The target is the bifunctional adenosylcobalamin biosynthesis protein of Paracoccus sphaerophysae, an enzyme of coenzyme B12 synthesis. The site is built mostly from helices and loops, and mixes nonpolar side chains with polar and charged ones. The binder is a helical miniprotein of 83 residues.

Target sequence: MAKSILVTGGARSGKSLLAEQLTLQFGQPAIYVATAQAGDAEMAARITDHRSRRGDGWTTVETPLALVQTLRDTDDGSPRLVDCLTLWLSNLMLAGADWGGEAADLAASLPALQGPVVLVTNEVGAGIVPANALARDFRDAAGVVNQRIAAACDEVWLSVAGCPMRIKPQ

Starting binder sequence: NFRAILFRILEEFLKEKGLTWEDIENMDDDELDDFLDDLQKAIEEKVKKEPDTTSGKDKEKMAKLDKKKLIIIIFMYALINSR

Modelled complex:
């Protein structure tokens, strides 16, 4: 029975390390599903290169848009780490895609997957009301995606200052 | 490549203005509108100076970026750099 786990937290919260640890608990090889695009991949790789310590137990698949299909195509029992839903949403919005429909499709697909899936997202806009309307639109979309995926996942984890907490189930 | 060029232009623009991500996030609607106007002009200037037939389509796409798309790009930049 496949298990789905959502990991959230703020910037520099330790959420990526937690997500990696949770993924590897299911076994190896694990599949790193990167939502960064090829052009973004060089810049994203500069930021995540120090995380290449994941070692030989991982393979990488890049999927900026077609996340659901990639999860189906890689569903051979291997655990997947999706990094991240926030960049995925950004890619969808820039492409003019139906991001709400895509989030619904992902949520509906998670229970049907054979292998485990760990998904990383961000606590976007967890501050005082933003000063501009455009920032609110993105924050609201991210909140909708996070809530929908969290509702579909078996577990939700929050990482704060490197301290993990499982918030679903309590 | 297209987004990598935009991120580089954005990074240089922010350094030139002495602005951080927090500064942008705290702008009111009028300040953000002016900032995005200036950013669009900066993108147009950099696009005019890039020689390449393949980048001709990229140049046109960059020059036509609306403000809604620009703010999404800014958030993506902030997210990548906050990791």
């Amino acid at each position: 029975m496949a298990k789905s786990i959502l990991v959230t937290g703020g910037a520099r919260s330790g959420k990526s390390l937690l997500a990696e640890q949770l993924t590897l608990q299911f076994g190896q090889p694990a599949i790193y599903v990167a939502t960064a695009q090829a052009g973004d991949a060089e810049m994203a790789a500069r930021i995540t290169d120090h995380r290449s310590r994941r070692g030989d137990g991982w393979t990488t698949v890049e999927t900026p848009l077609a996340l659901v299909q990639t999860l189906r195509d890689t569903d051979d029992g291997s655990p997947r780490l999706v990094d991240c839903l926030t960049l995925w949403l950004s890619n969808l919005m820039l492409a003019g895609a139906d991001w709400g429909g895509e989030a619904a499709d992902l949520a509906a697909s998670l229970p049907a997957l054979q292998g485990p899936v760990v998904l990383v997202t961000n606590e976007v806009g967890a501050g005082i009301v933003p000063a501009n309307a455009l920032a609110r639109d993105f924050r609201d979309a991210a909140g909708v995606v996070n809530q929908r995926i969290a509702a579909a996942c078996d577990e939700v984890w929050l990482s704060v200052a490197g301290c993990p907490m499982r918030i679903k189930p309590q | 490549n297209f987004r990598a060029i935009l991120f580089r232009i954005l990074e240089e623009f922010l350094k030139e203005k002495g602005l951080t991500w927090e500064d942008i996030e705290n702008m009111d609607d009028d300040e953000l509108d002016d900032f995005l106007d200036d950013l669009q002009k900066a993108i147009e200037e950099k696009v005019k100076k890039e020689p390449d037939t393949t980048s001709g389509k990229d140049k046109e796409k960059m020059a036509k970026l609306d403000k809604k798309k620009l703010i999404i790009i800014i958030f993506m930049y902030a997210l990548i750099n906050s990791r």

Every structure and every effect on binding described here comes from computational prediction, not from measurement. Each mutant is made from, and compared with, the best design so far, called the template. Target residues are labelled as such, and all others belong to the binder.

## Mutant 1

Q: What does M76L/N81D do to the starting design?

A: It is predicted to impair binding severely, and no reliable pose emerges. In the template, M76 on the last helix lies against target L87 and S90, while N81 only grazes target R12 and I47. Branched leucine may fit less well than flexible methionine, and aspartate adds a charge, but the two effects cannot be separated.

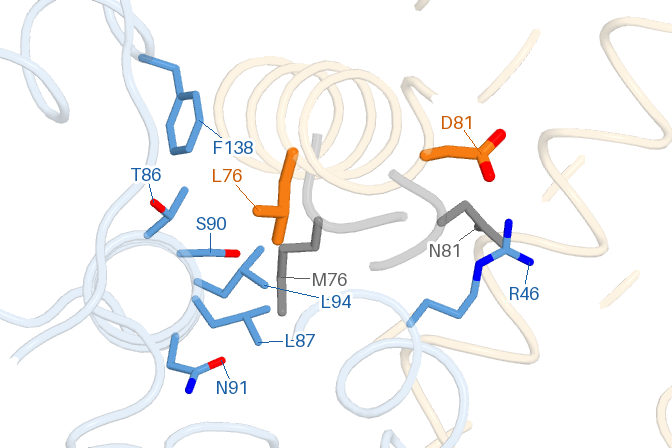
M76L/N81D near target R46, L87, S90 and L94, with old side chains in gray, new ones in orange and target residues in blue. Here and below, any dashes link polar atoms that lie close in one sampled model; the text goes by what most predictions agree on, which may be fewer bonds.

## Mutant 2

Q: How does R3K/K67I fare?

A: Computed binding drops sharply, leaving the binder's placement uncertain. R3, on the first helix, hydrogen bonds to target Q37 and N91 and forms a salt bridge with target D40. Lysine keeps the charge but has fewer hydrogen bond donors. K67 merely brushes target L134, though that does not clear its replacement of blame.

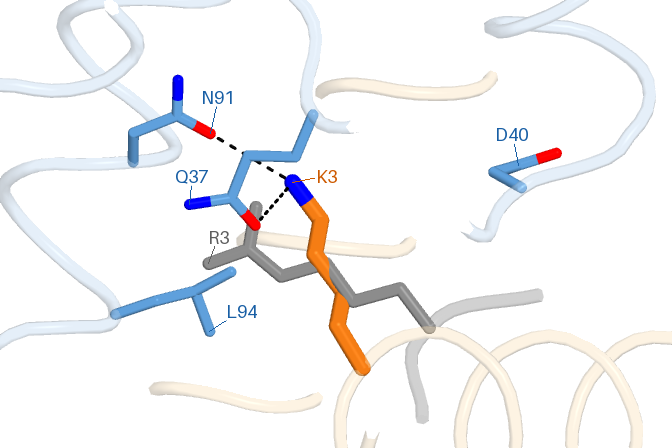
R3K beside target Q37, D40, N91 and L94.

## Mutant 3

Q: What follows from R3S/R83I?

A: This mutant ranks far lower and has no dependable pose. Both arginines form salt bridges in the template, R3 with target D40 and the C-terminal R83 with target D83. Neither serine nor isoleucine can pair with an acid that way, and either change could account for the loss.

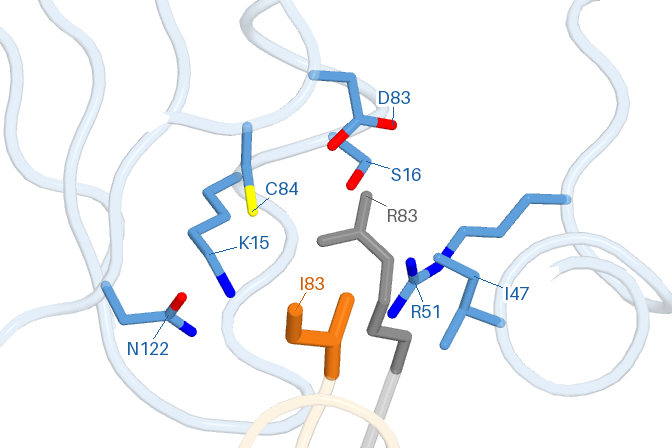
R83I with target D83, C84 and N122 among its surroundings.

## Mutant 4

Q: What is the effect of F7M/F75V?

A: Computed binding is about the same, so the template stays. M7 rests on target M43 just as F7 does. On the last helix, V75 keeps the contact with target F138 and trades target A135 for target V129. Y77 leaves target M43, while W21, E25 and L79 pick up contacts at target G127 and I128, which may offset the smaller side chain.

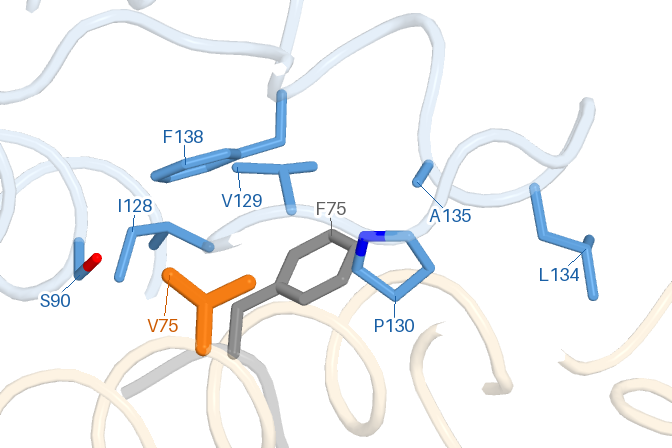
F75V near target V129, A135 and F138.

## Mutant 5

Q: Where does R3L/I80L rank?

A: It ranks higher and becomes the template. L3 gives up the arginine's hydrogen bonds and salt bridge, and only skims target Q37 and L94. Position 80 moves from target M43 and L87 to target I47, still a nonpolar partner. Elsewhere, R8 takes over the salt bridge with target D40, K68 meets target L134, and Y77 loses target M43.

Neither change can claim the gain alone. R3 is evidently dispensable in this setting, so its loss need not explain mutants 2 and 3.

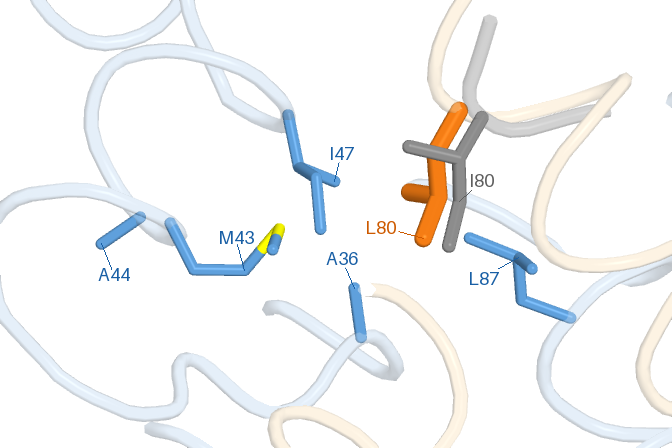
I80L among target A36, M43, I47 and L87.

## Mutant 6

Q: How does the new template respond to I73W/R83K?

A: The pair is expected to reduce affinity greatly, and no trustworthy pose is found. I73 sits against target L94, where tryptophan needs much more room. R83 lies on target H50 and pairs with target D83. Lysine is also positive, but may not reproduce arginine's reach and hydrogen bonding geometry.

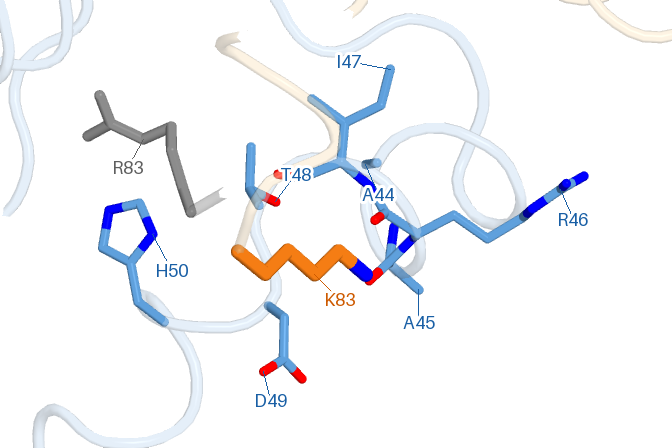
R83K, laid onto the earlier design's pose, near target R46, I47 and H50.

## Mutant 7

Q: What happens with N1Y/L36D/F75V?

A: Computed binding goes down steeply, with no settled pose. In the template, N1 hydrogen bonds to the backbone of target A38, L36 lightly touches target L134, and F75 leans on target F138. F75V is tolerated in mutant 4, albeit on another template, so suspicion falls more on the other changes. L36D in particular puts a charge where a leucine may support the binder's own fold.

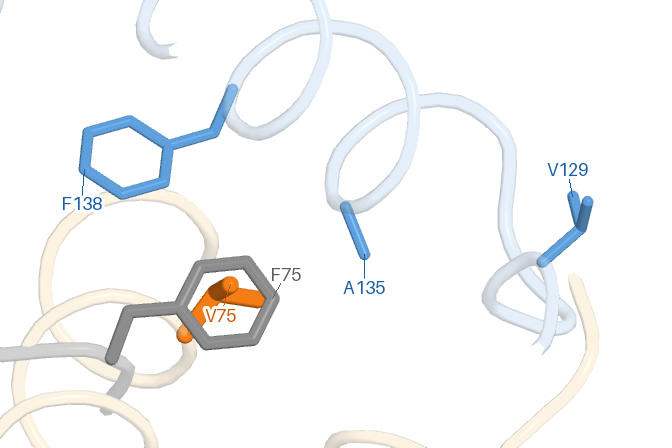
F75V beside target V129, A135 and F138.

## Mutant 8

Q: What comes of I71Y/L79E, both on the last helix?

A: The pair is predicted to improve binding, and is carried forward. Y71 keeps isoleucine's contact with target L134 and extends to target A135. L79 lies on target T86 and L87, whereas E79 stays on target L87 and hydrogen bonds to target N122. Glutamate plausibly suits this border, having a nonpolar stem and a polar tip, though the tyrosine may matter as much. The backbone of M27 also gains a hydrogen bond to target N132, while I72 and M76 lose touch with target L94.

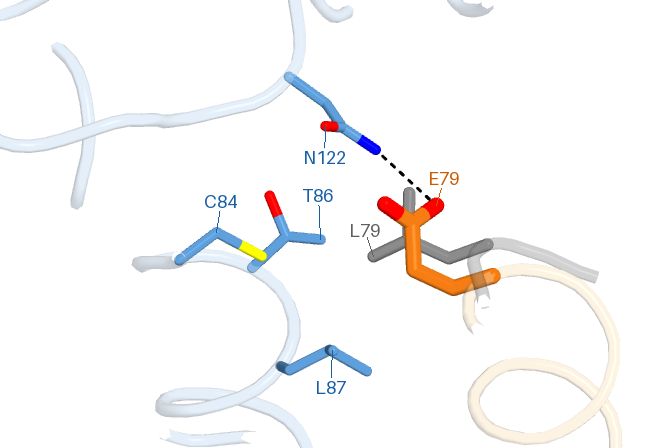
L79E with target C84, T86, L87 and N122.

## Mutant 9

Q: What does L3M/F75D do?

A: It ranks far lower, and the binder shifts position. M3 makes only glancing contact with target Q37, on which L3 rests. F75 packs against target T86 and F138, while D75 hardly reaches target V129 and F138. A short, charged side chain on this nonpolar patch is the likelier cause. Hydrogen bonds from M27 and D29 to target N132 and A133 disappear, and new contacts, including a salt bridge from K68 to target D137, do not compensate.

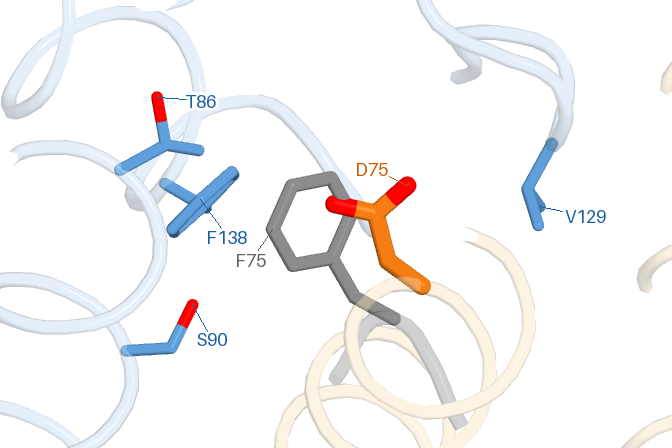
F75D near target T86, S90, V129 and F138.

## Mutant 10

Q: How does I73M/R83H compare with the template?

A: A large loss of affinity is predicted. I73 contacts target L94 and R83 pairs with target D83, but neither replacement holds a consistent contact with the target. Histidine is shorter than arginine and mostly uncharged, making it a poor partner for aspartate. R83 is emerging as a suspect, although it is never changed alone.

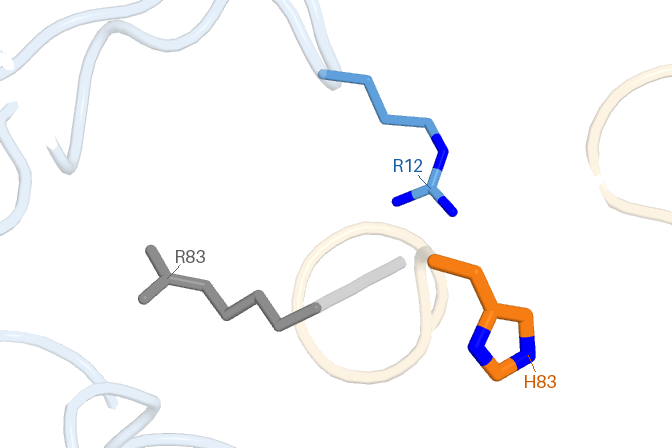
R83H near target R12, with the old binder laid onto the new pose.

## Mutant 11

Q: What is the result of I72L/I73Y?

A: The rank is essentially unchanged, and neither change is kept. I72 contacts target S90 and M93, while L72 contacts target M93, L94 and F138. Y73 stays on target L94, and F75 replaces M76 against target S90. This looks like an even exchange of packing. Since position 73 accepts an aromatic ring here, the losses in mutants 6 and 10 point more toward position 83.

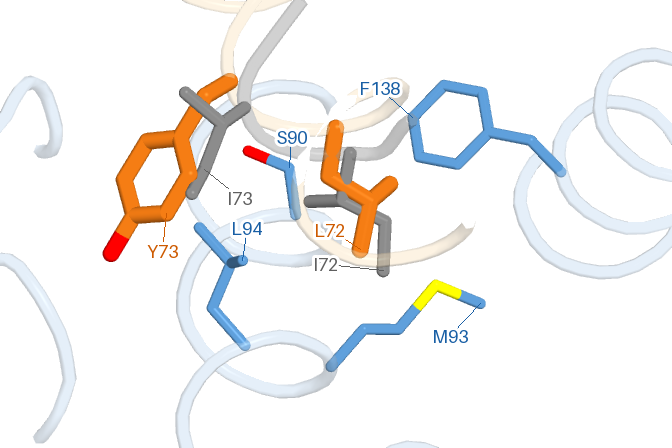
I72L/I73Y against target S90, M93, L94 and F138.

## Mutant 12

Q: What about K69Q/N81L?

A: Computed binding holds roughly level, and the template remains. Q69 packs on target L94 as K69 does, suggesting that the stem matters more than the charge. L81 gives up the hydrogen bond from N81 to target R46. The contact of N1 with target G39 and the salt bridge from R8 to target D40 also go, so none of these seems essential.

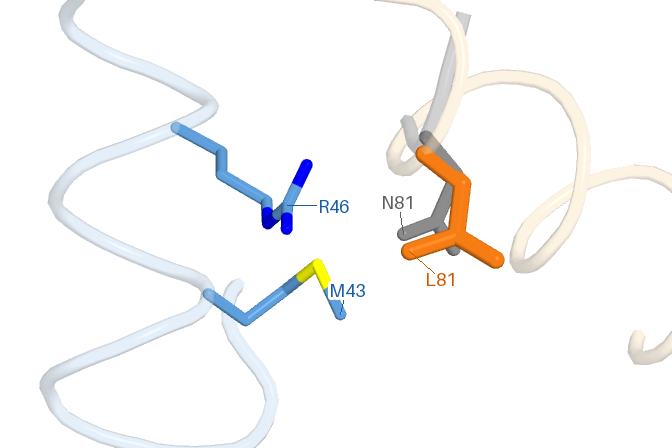
N81L beside target M43 and R46.

## Mutant 13

Q: How does L3W/L80Q fare?

A: It ranks about level with the template and is not adopted. W3 keeps the packing on target Q37, adds a hydrogen bond to it and reaches target L94. Q80 leaves target I47 for target A36 and L87, and hydrogen bonds to the backbone of target Q37. A4 gains a backbone hydrogen bond with target G39, but both A4 and R8 lose target D40. New hydrogen bonds need not bring a net gain, perhaps because they replace bonds to water.

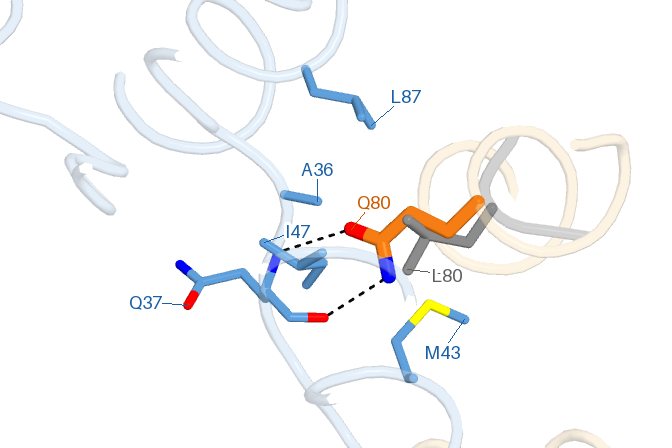
L80Q among target A36, Q37, I47 and L87.

## Mutant 14

Q: What does A4G/L80R bring?

A: It is expected to reduce affinity. A4 packs on target G39 and D40, whereas G4 offers only a backbone hydrogen bond to target G39. R80 trades target I47 for target M43 and hydrogen bonds to the backbone of target Q37. Similar bonds appear in mutant 13 without a penalty, so the cost may come from glycine loosening the first helix, or from a charge in largely nonpolar surroundings.

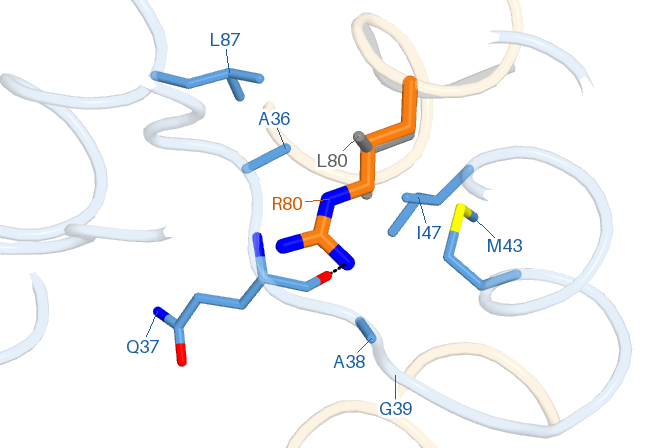
L80R with target Q37, M43, I47 and L87.

## Mutant 15

Q: What is the outcome of L32M/I72V/F75W?

A: Computed binding goes up, and this mutant becomes the template. M32, on a middle helix, keeps target N132 but loses target L134. The smaller V72 retains target S90 and M93. W75 keeps target T86 and F138 and reaches target N122, while Y71 now also meets target F138. Fuller aromatic packing around that phenylalanine is a plausible explanation, but no single change is isolated.

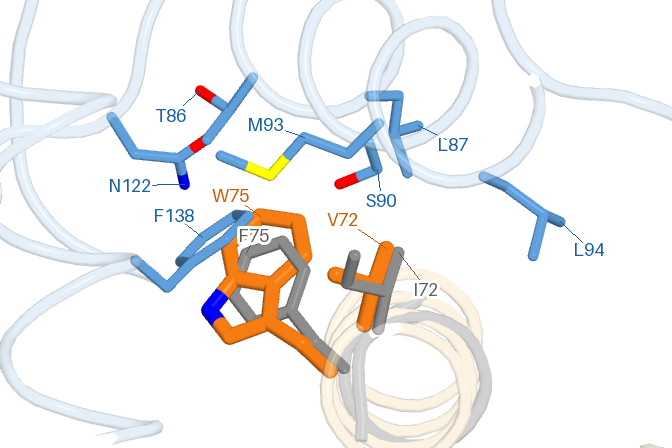
F75W/I72V near target T86, S90, M93, N122 and F138.

## Mutant 16

Q: Where does Y71F/V72R/E79D rank?

A: It falls far below the template, with no credible pose. Y71 covers target L134, A135 and F138, which phenylalanine could probably also do. V72R, however, puts a long, charged side chain where valine fits against target S90 and M93. E79D shortens the side chain that contacts target L87 and hydrogen bonds to target N122. These last two changes seem the likelier causes.

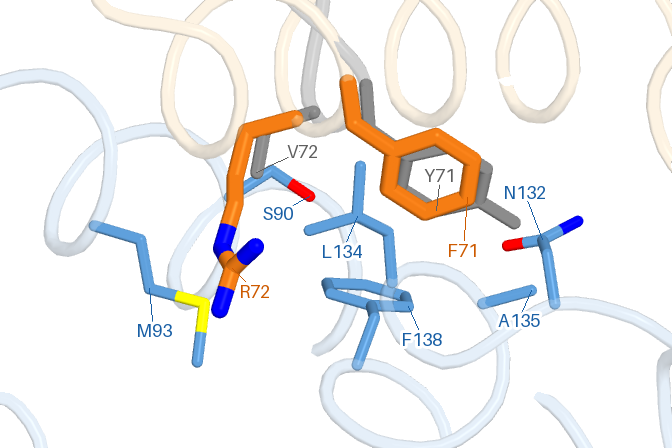
Y71F/V72R near target S90, M93, L134, A135 and F138.

## Mutant 17

Q: What does E11R/K69Q do?

A: Predicted affinity shows no real change, so the template stands. E11, on the first helix, sits near the like charge of target E42, and R11 instead forms salt bridges with target D40 and E42. Q69 stays on target L94 and adds a hydrogen bond to its backbone, while N81 loses its bond to target R46. The contacts look more favorable, and do not readily explain the flat result.

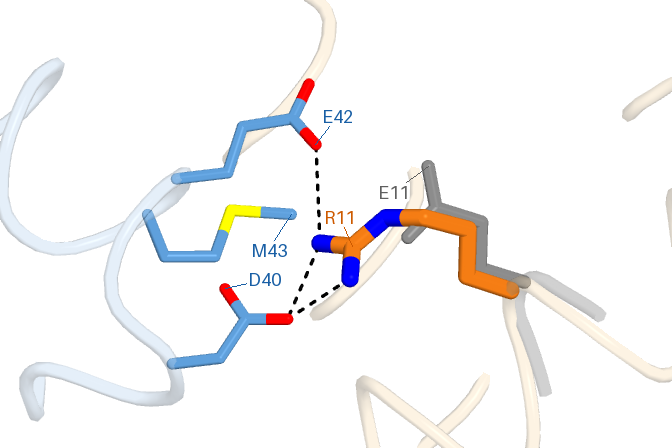
E11R beside target D40, E42 and M43.

## Mutant 18

Q: How does K69Q/R83P fare?

A: It is predicted to impair binding, and is set aside. Q69 again packs on target L94 and hydrogen bonds to its backbone. P83 touches target R12 but cannot form the salt bridge with target D83. Because K69Q appears in two mutants that hold their rank, the lost arginine is the more probable cause.

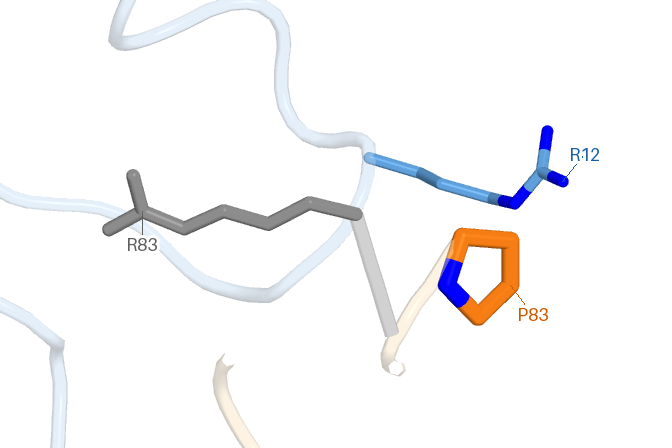
R83P near target R12, with the old binder laid onto the new pose.

## The final design

The best design is mutant 15, which carries R3L/L32M/I71Y/I72V/F75W/L79E/I80L relative to the start. It ranks far higher than the starting design, and its interface is predicted with confidence.

Final binder sequence: NFLAILFRILEEFLKEKGLTWEDIENMDDDEMDDFLDDLQKAIEEKVKKEPDTTSGKDKEKMAKLDKKKLYVIIWMYAELNSR

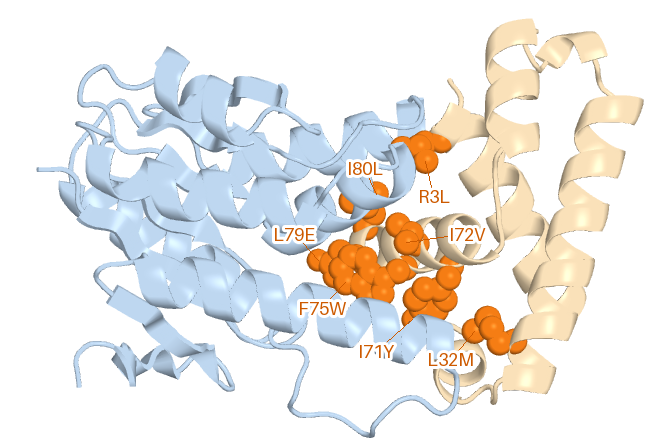
The final complex, with the target in pale blue, the binder in pale orange and the side chains that differ from the start as orange spheres.

## What the target wants

The predictions favor an interface carried by the binder's last helix, though combined changes make each position's share an inference. Aromatic side chains at 71 and 75 suit the patch around target L134, A135 and F138. An aliphatic residue at 72, together with I73 and M76, covers target L87, S90, M93 and L94. Glutamate at 79 reaches target N122, and leucine at 80 fits the region of target M43 and I47, where glutamine is also tolerated.

Arginine at 83, paired with target D83, is the most consistent preference, since every mutant replacing it ranks lower. At the edges, M27 and D29 hydrogen bond to target N132 and A133, and A4 sits against target G39 and D40. Positions 3, 11, 69 and 81 allow some variation, and adding polar contacts there does not by itself raise computed binding.

The predictions argue against replacing R83, even with lysine, and against placing charges at the packed positions 72, 75 and 80. They also suggest caution with aspartate at 36, 79 or 81, leucine at 76 and glycine at 4.